# Engineering an antibody Fv against the toxin RelE

The target is RelE from Alphaproteobacteria, the toxin of a toxin–antitoxin addiction module.

Target sequence: MPEVVFGPAARVEIAEAAAWYEARRAGLGEAFVAEIDHIVGRMKSNSRQFPVLHRGIRRALLRHFPYGLFFLIHPDVIHVLACFHSSRDPRGWRERG

The site is mostly helical, mixing nonpolar residues such as Phe6, Ile14, Val33, Ile36 and Val40 with charged ones: Arg11, Glu22, Glu30 and Asp37.

Starting Fv: VH: QVQLVESGGVVVQPGGSLRLSCAASGFTDKYRPSHWVRQAPGKGLEWVSLINIAEILIHYSDSVKGRFTISRDNSKNSLYLQMNSLRTEDTALYYCAKRIGKYKDGKVGYAWGQGTLVTVSS VL: QSVLTQPPSASGTPGQRVTISCSGSSANIGDDNLNWYQHLPGTAPKLLIYSADKRPSGVPDRFSGSKSGTSASLAISGLQSEDEADYYCAAENVSFEMVFGGGTKLTVL

In silico complex, binder last:
């Protein structure tokens, strides 16, 4: 099964979003991270279920939060580049490829 | 029924290294973060580190940052703490802890193991 | 210099009511993030109260919790000799880090 690796920018984006949600209601940030953990399991099982949006970069949408994970597939590694709010300018993740 | 079992605590010299393990079983929701917590002799509980299942969130207390590395092996349902550059103040009973219940059930609290004793002395 | 503040000790006689206080900053004590643990030496800490005032199944109703702002309290009514233990308040901050009080050693006289 391929390894999923998070880039430093993606890690910061996830941590900041999780802290923001947790400050709004206890447990909400934990729920946000749990959805990302679930998506990582789906990526390992079938990374190609997620659509390609730009230059091989695929997007996995969270179900209960307006965020997407943006990633590339390599032979033995799935590289997560970004975790963006749906309203955020897509140029920010397109340049990380 | 949930269960956590720590192991690997021994006596080591200052400057040495040691790896602790925690085996988890019985949890219905694997997506909650896992923690290491320690208690030095005569002292209170001190949080050490956390990691989530996808290894996105990894945090350390300032007292161990740069010396300890938390990791996990999800195929074995195991949590690890690699401790390097050990100091006498790292002497403690080390617990692993994991929040109980499903994430949608809110914050119910933590299940803990019995602890594994690390002694750092000359 | 624990993150949460508790008295270092408390005492009572069997049958009495004892309270243990806990205080912290608004950054650490929120609406649903405060827990109390009973810790007997040589055993795992045991959850007594979560979300400031809720008891998990199996904890006697003589244990109760309350919170007002960033001040919290654990009350033990009908004190029994087996209640002699260390008691910790604990919270989980927005970065999911656990923070603890210094602990209160309860002696049953």
């Amino acid at each position: 099964m391929p390894e999923v690796v998070f880039g430093p920018a993606a890690r910061v984006e996830i941590a900041e979003a999780a802290a923001w949600y947790e400050a709004r209601r206890a447990g909400l940030g934990e729920a946000f991270v749990a959805e990302i953990d679930h998506i990582v399991g789906r990526m390992k099982s079938n990374s190609r279920q997620f659509p390609v949006l730009h230059r091989g970069i695929r997007r996995a949408l969270l179900r209960h939060f307006p965020y997407g994970l943006f990633f590339l597939i390599h032979p033995d590694v799935i590289h997560v580049l970004a975790c963006f709010h749906s309203s955020r300018d897509p140029r920010g993740w397109r340049e990380r490829g | 029924q949930v269960q956590l079992v720590e192991s690997g605590g021994v006596v080591v010299q200052p400057g040495g290294s040691l790896r602790l393990s925690c085996a988890a079983s019985g949890f219905t929701d694997k997506y909650r973060p896992s923690h290491w917590v320690r208690q030095a002799p005569g002292k209170g509980l001190e949080w050490v580190s956390l990691i989530n299942i996808a290894e996105i969130l990894i945090h350390y207390s300032d007292s161990v940052k740069g010396r300890f590395t938390i990791s996990r092996d999800n195929s074995k349902n195991s949590l690890y703490l690699q401790m390097n550059s050990l100091r006498t103040e790292d002497t403690a009973l080390y617990y692993c802890a994991k929040r109980i219940g499903k994430y949608k059930d809110g914050k119910v609290g933590y299940a803990w193991g019995q602890g594994t004793l690390v002694t750092v002395s000359s | 210099q624990s993150v949460l503040t508790q008295p270092p000790s408390a005492s009572g006689t069997p049958g009495q009511r004892v309270t243990i206080s806990c205080s912290g900053s608004s950054a650490n004590i929120g609406d649903d993030n405060l827990n109390w643990y009973q810790h007997l030496p040589g055993t795992a800490p045991k959850l007594l109260i979560y979300s400031a005032d809720k008891r998990p199944s199996g904890v006697p109703d003589r244990f109760s919790g309350s919170k007002s702002g960033t001040s919290a309290s654990l009350a033990i009514s009908g004190l029994q000799s087996e209640d002699e233990a260390d008691y910790y308040c604990a919270a989980e901050n927005v970065s999911f880090e656990m923070v603890f009080g210094g602990g209160t050693k309860l002696t049953v006289l």

Residues are numbered sequentially along each chain. Each design alters the template, the best design so far. All structures and outcomes here are computed, and none has been measured.

## Heavy-chain Tyr31→Lys + Leu57→Pro

With heavy-chain Tyr31→Lys + Leu57→Pro, predicted binding is sharply reduced, and no reliable complex emerges. In the template, Tyr31 lies against target Ala34, Asp37 and His38, hydrogen-bonding to the histidine, while Leu57 covers target Ala15 and Val33. Lysine lacks the ring and proline constrains the backbone, so either swap could be responsible.

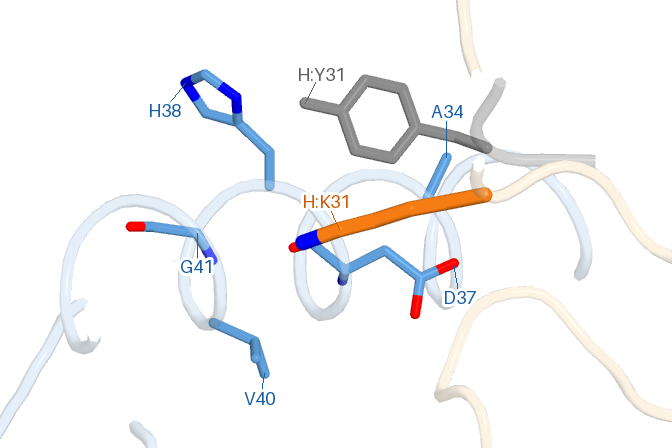
Heavy-chain Tyr31→Lys, overlaid on the template's pose near target Ala34, Asp37 and His38, with the old side chain gray, the new one orange and the target blue. Dashes in these pictures mark polar contacts in a single prediction; the discussion ignores those that don't recur across predictions.

## Heavy-chain Ala54→Arg

Heavy-chain Ala54→Arg makes the Fv far less likely to bind, by the model. Ala54 sits against target Asp37 and Val40, its backbone hydrogen-bonded to Asp37. Arginine might pair with that acid, but the model finds no convincing placement, suggesting that the side chain is too large.

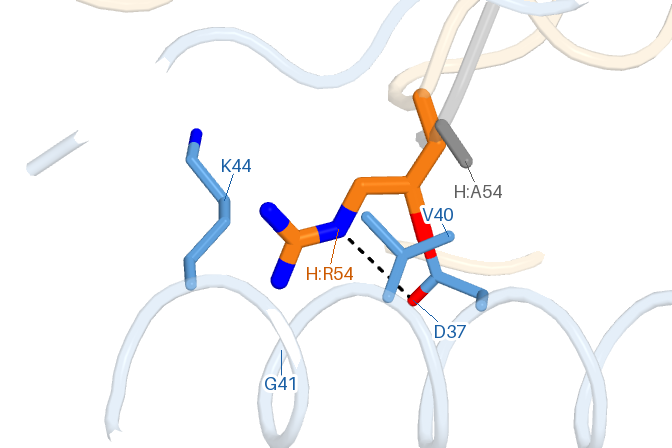
Heavy-chain Ala54→Arg beside target Asp37, Val40 and Lys44.

## Heavy-chain Asn52→Gly

After heavy-chain Asn52→Gly, the modelled interface deteriorates severely, leaving the docking uncertain. Asn52 rests on target Val33 and hydrogen-bonds to Asp37. Glycine has no side chain for either role and may also loosen CDR-H2.

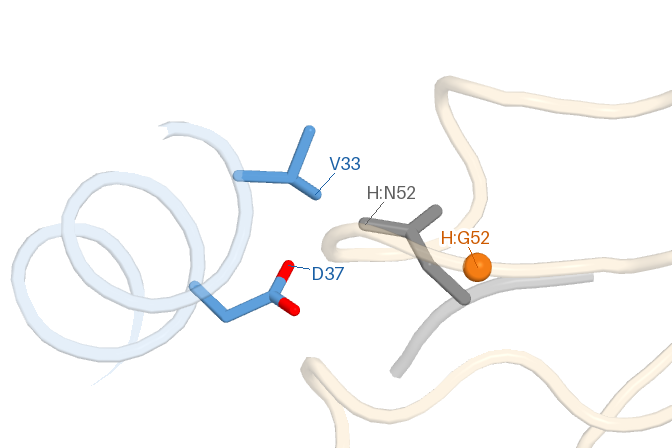
Heavy-chain Asn52→Gly, overlaid on the template's pose near target Val33 and Asp37.

## Heavy-chain Ile53→Leu

Heavy-chain Ile53→Leu improves predicted binding and becomes the template. Both isomers press against target Asp37, and the only new contact elsewhere is an unfavorable approach of light-chain Glu92 to target Glu22. The contacts therefore do not explain the gain, though leucine, which branches farther from the backbone, may fit more easily.

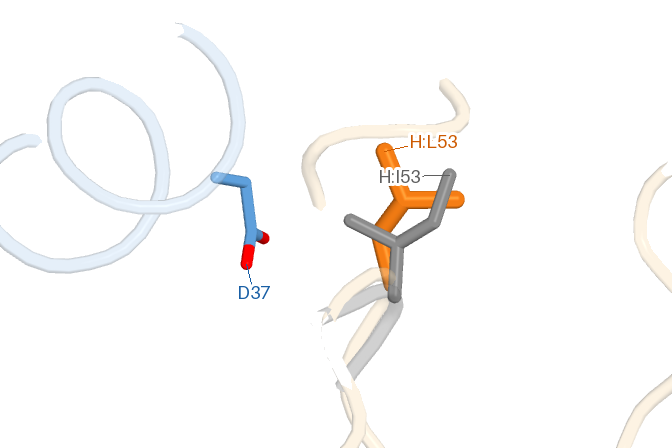
Heavy-chain Ile53→Leu beside target Asp37.

## Heavy-chain Ala54→Ser

With heavy-chain Ala54→Ser, the modelled interaction gets stronger, and serine is carried forward. The backbone bond to target Asp37 and the contact with Val40 remain, while the new hydroxyl hydrogen-bonds to Asp37, where alanine's methyl merely touched it. A compact donor appears to suit this carboxylate.

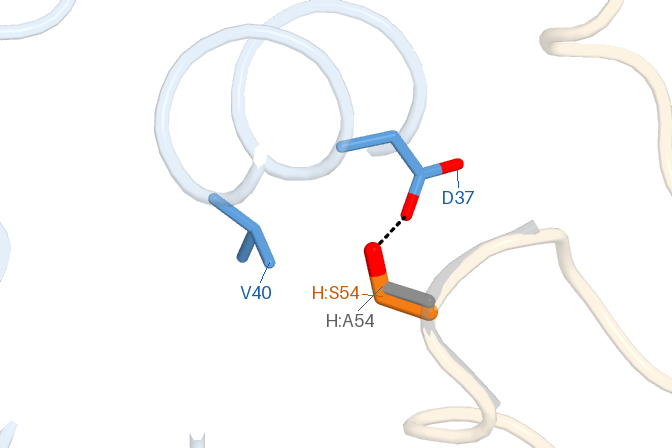
Heavy-chain Ala54→Ser beside target Asp37 and Val40.

## Heavy-chain Ile56→Tyr + Arg99→His

Heavy-chain Ile56→Tyr + Arg99→His greatly weakens the modelled interaction. Tyr56 keeps isoleucine's contacts with target Phe6 and Ile14, reaches Ile36, and hydrogen-bonds to Asp37 and the Val33 backbone, but loses the backbone bond to Arg11. His99 gives up arginine's salt bridge to target Glu30.

Heavy-chain Asn52 also loses its hold on target Val33 and Asp37, and Tyr31 its packing against His38. New contacts at one position can evidently accompany losses elsewhere, though neither swap can be blamed individually.

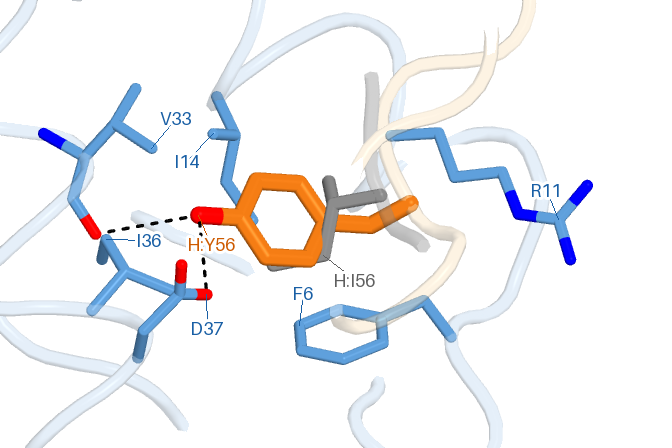
Heavy-chain Ile56→Tyr among target Phe6, Arg11, Ile14, Val33, Ile36 and Asp37.

## Heavy-chain Pro33→Leu + light-chain Phe96→Leu

Combining heavy-chain Pro33→Leu with light-chain Phe96→Leu improves the modelled interface, and both enter the template. Proline only grazes target Glu30, whereas Leu33 lies against it and bonds to it through a backbone NH, which proline lacks. Leu96 retains target Glu22, Gly29 and Glu30 but releases Ala18 and Val33.

Heavy-chain Arg32 loses its salt bridge to target Glu30, and Leu57 its contact with Val33. The new backbone bond may offset these losses, but the swaps are not tested separately.

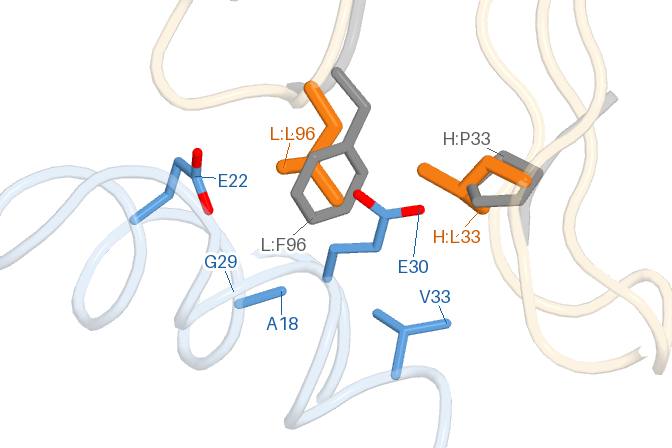
Light-chain Phe96→Leu and heavy-chain Pro33→Leu near target Glu22, Gly29, Glu30 and Val33.

## Heavy-chain Lys107→Arg

Heavy-chain Lys107→Arg leaves predicted binding essentially unchanged, so lysine stays. Lysine forms a salt bridge with target Glu22, and arginine's broader charged group spans both Glu22 and Glu30. The added pairing may be worth little because water competes for surface charges.

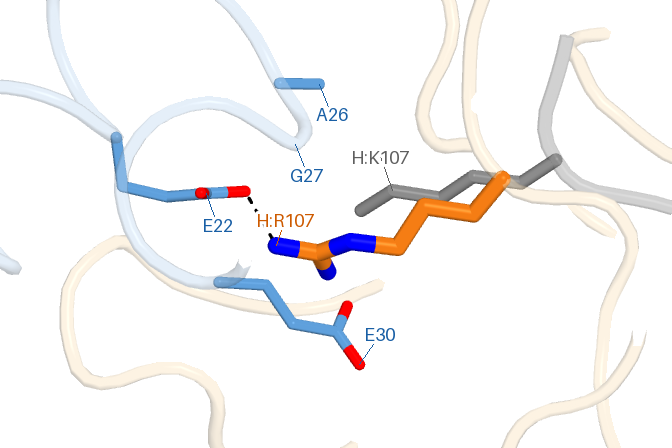
Heavy-chain Lys107→Arg near target Glu22 and Glu30.

## Heavy-chain Ile56→Val + light-chain Asp32→Asn

With heavy-chain Ile56→Val + light-chain Asp32→Asn, the Fv is about as likely to bind, by the model, and the template stands. Valine preserves the contacts with target Phe6 and Ile14 and the backbone bond to Arg11, which it now also leans against. Asp32 only brushes target Arg25 and Ala26, and Asn32 has no lasting partner. Both swaps seem too conservative to matter much.

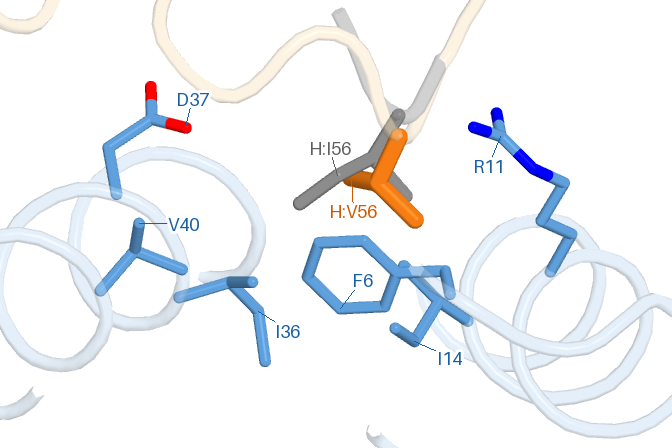
Heavy-chain Ile56→Val near target Phe6, Arg11 and Ile14.

## Heavy-chain Ser54→Ala + light-chain Ser95→Asn

Predicted binding is reduced by heavy-chain Ser54→Ala + light-chain Ser95→Asn. Alanine keeps the backbone bond to target Asp37 but removes the hydroxyl's bond. Asn95 just reaches target Ala19, where serine had no stable contact, and light-chain Asn33 gains target Ala26. Since Ala54→Ser helps on its own, the missing hydroxyl is the likelier cause.

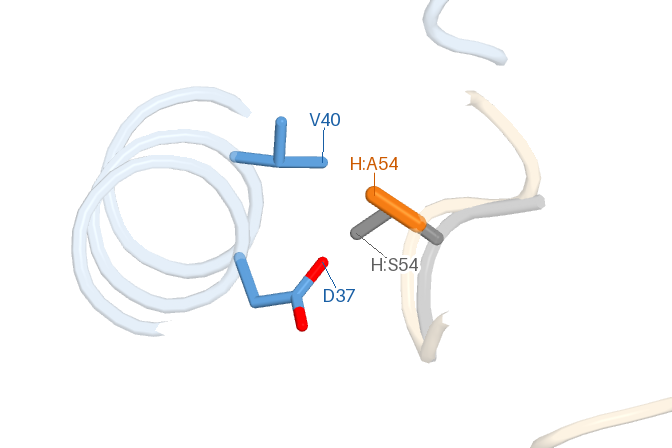
Heavy-chain Ser54→Ala beside target Asp37 and Val40.

## Heavy-chain Leu53→Thr + Ser54→Asn

Heavy-chain Leu53→Thr + Ser54→Asn causes the modelled interface to deteriorate drastically, with no dependable pose remaining. In the template, both positions bond to target Asp37 through their backbones, as does serine's hydroxyl. Threonine branches next to the backbone and asparagine is larger than serine, so either might disturb this arrangement.

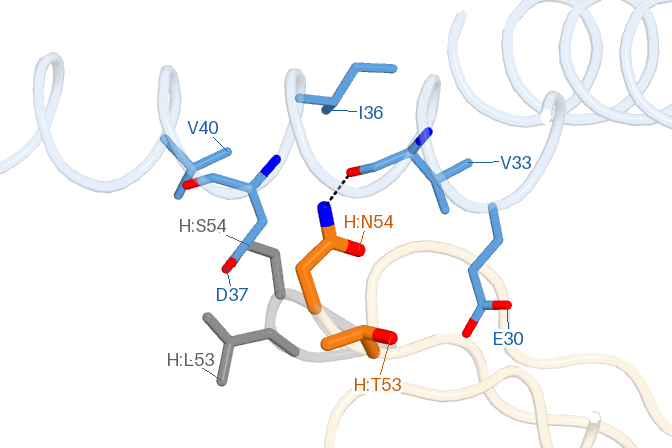
Heavy-chain Ser54→Asn and Leu53→Thr near target Val33, Asp37 and Val40.

## Heavy-chain Glu55→Gly + Tyr103→Ile

The modelled interaction gets weaker with heavy-chain Glu55→Gly + Tyr103→Ile. Gly55 keeps the backbone bond to target Arg11, and Ile103 meets target Glu30, whereas tyrosine has no consistent contact in this template. These contacts do not account for the decline. Glycine's flexibility, or nonpolar isoleucine beside a charge, might contribute.

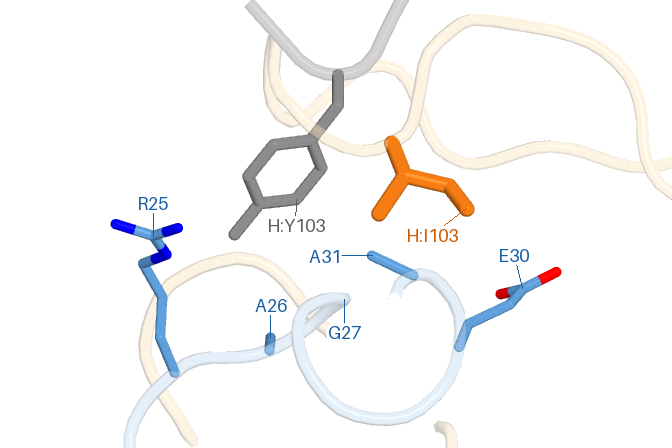
Heavy-chain Tyr103→Ile near target Glu30 and Ala31.

## Heavy-chain Ser54→Asn + Ile56→Phe

Heavy-chain Ser54→Asn + Ile56→Phe makes the Fv more likely to bind, by the model, and becomes the template. Asn54 reproduces serine's bonds to target Asp37 and its contact with Val40. Phe56 loses the backbone bond to target Arg11 but extends from Phe6 and Ile14 to Val33, Ile36 and Asp37. Heavy-chain Arg32 regains target Glu30, and Leu57 regains Val33.

Fuller coverage of the nonpolar patch plausibly helps, although neither swap is isolated. In hindsight, the earlier loss with Asn54 probably involves Thr53, and the loss with Tyr56 probably reflects its hydroxyl or the accompanying His99 more than ring size.

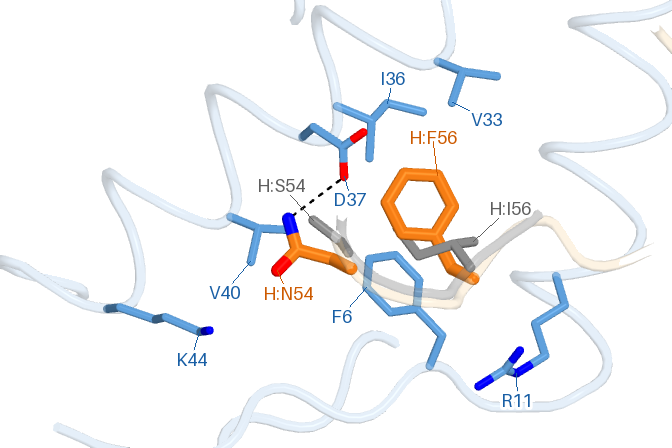
Heavy-chain Ile56→Phe and Ser54→Asn among target Phe6, Val33, Ile36, Asp37 and Val40.

## Heavy-chain Leu33→Asp

Heavy-chain Leu33→Asp greatly reduces predicted binding. Leucine now only lightly touches target Glu30 and Val33, but aspartate puts a negative charge beside Glu30. Heavy-chain Arg32 loses its salt bridge to that glutamate, and Leu57 slips off target Val33. Repulsion is the probable cause, showing how a marginal position can still do harm.

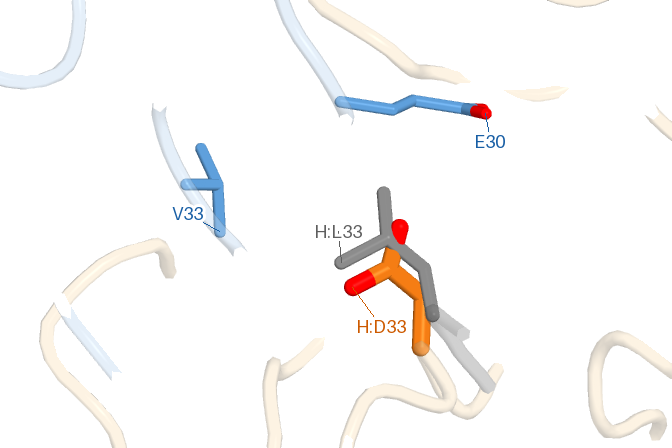
Heavy-chain Leu33→Asp beside target Glu30 and Val33.

## Heavy-chain Asn52→Lys

With heavy-chain Asn52→Lys, the Fv is much less likely to bind, by the model, which settles on no credible pose. Asparagine fits against target Val33 while bonding to Asp37, and lysine's complementary charge is no substitute. Together with the glycine result, this suggests that the position needs a particular length and hydrogen-bond geometry.

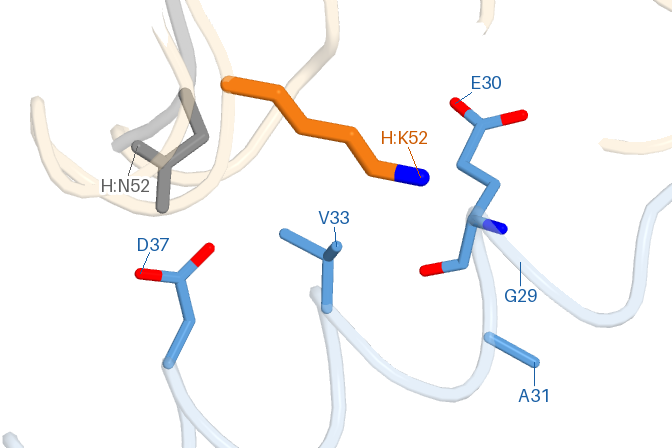
Heavy-chain Asn52→Lys, overlaid on the template's pose near target Glu30, Val33 and Asp37.

## The resulting Fv

The best design carries heavy-chain Pro33→Leu + Ile53→Leu + Ala54→Asn + Ile56→Phe and light-chain Phe96→Leu. Its predicted binding is greatly improved over the start, and its interface is modelled with confidence.

Final Fv: VH: QVQLVESGGVVVQPGGSLRLSCAASGFTDKYRLSHWVRQAPGKGLEWVSLINLNEFLIHYSDSVKGRFTISRDNSKNSLYLQMNSLRTEDTALYYCAKRIGKYKDGKVGYAWGQGTLVTVSS VL: QSVLTQPPSASGTPGQRVTISCSGSSANIGDDNLNWYQHLPGTAPKLLIYSADKRPSGVPDRFSGSKSGTSASLAISGLQSEDEADYYCAAENVSLEMVFGGGTKLTVL

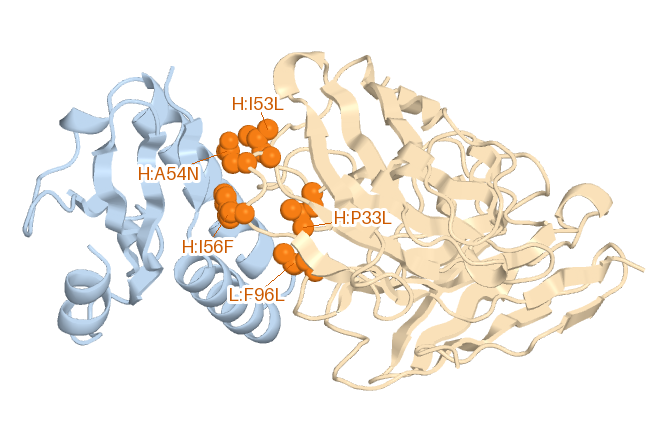
The final complex, with the target pale blue, the Fv pale orange and side chains that differ from the start as orange spheres.

## What the predictions favor

The interface centers on CDR-H2 around target Asp37. The predictions favor asparagine at heavy-chain 52, leucine at 53 and a compact hydrogen-bond donor, serine or asparagine, at 54. Heavy-chain 56 suits a nonpolar side chain against target Phe6 and Ile14, with phenylalanine in the best design. Heavy-chain Leu57 and Tyr31 flank this core, though they are only tested together.

Target Glu22 and Glu30 pair with positive residues: lysine or arginine at heavy-chain 107, and heavy-chain Arg32. Light-chain Val94 and Leu96 add nonpolar contacts nearby.

The predictions argue against an acid at heavy-chain 33, glycine at 52, and long basic side chains at 52 or 54. Near target Asp37, fit appears to matter more than opposite charge.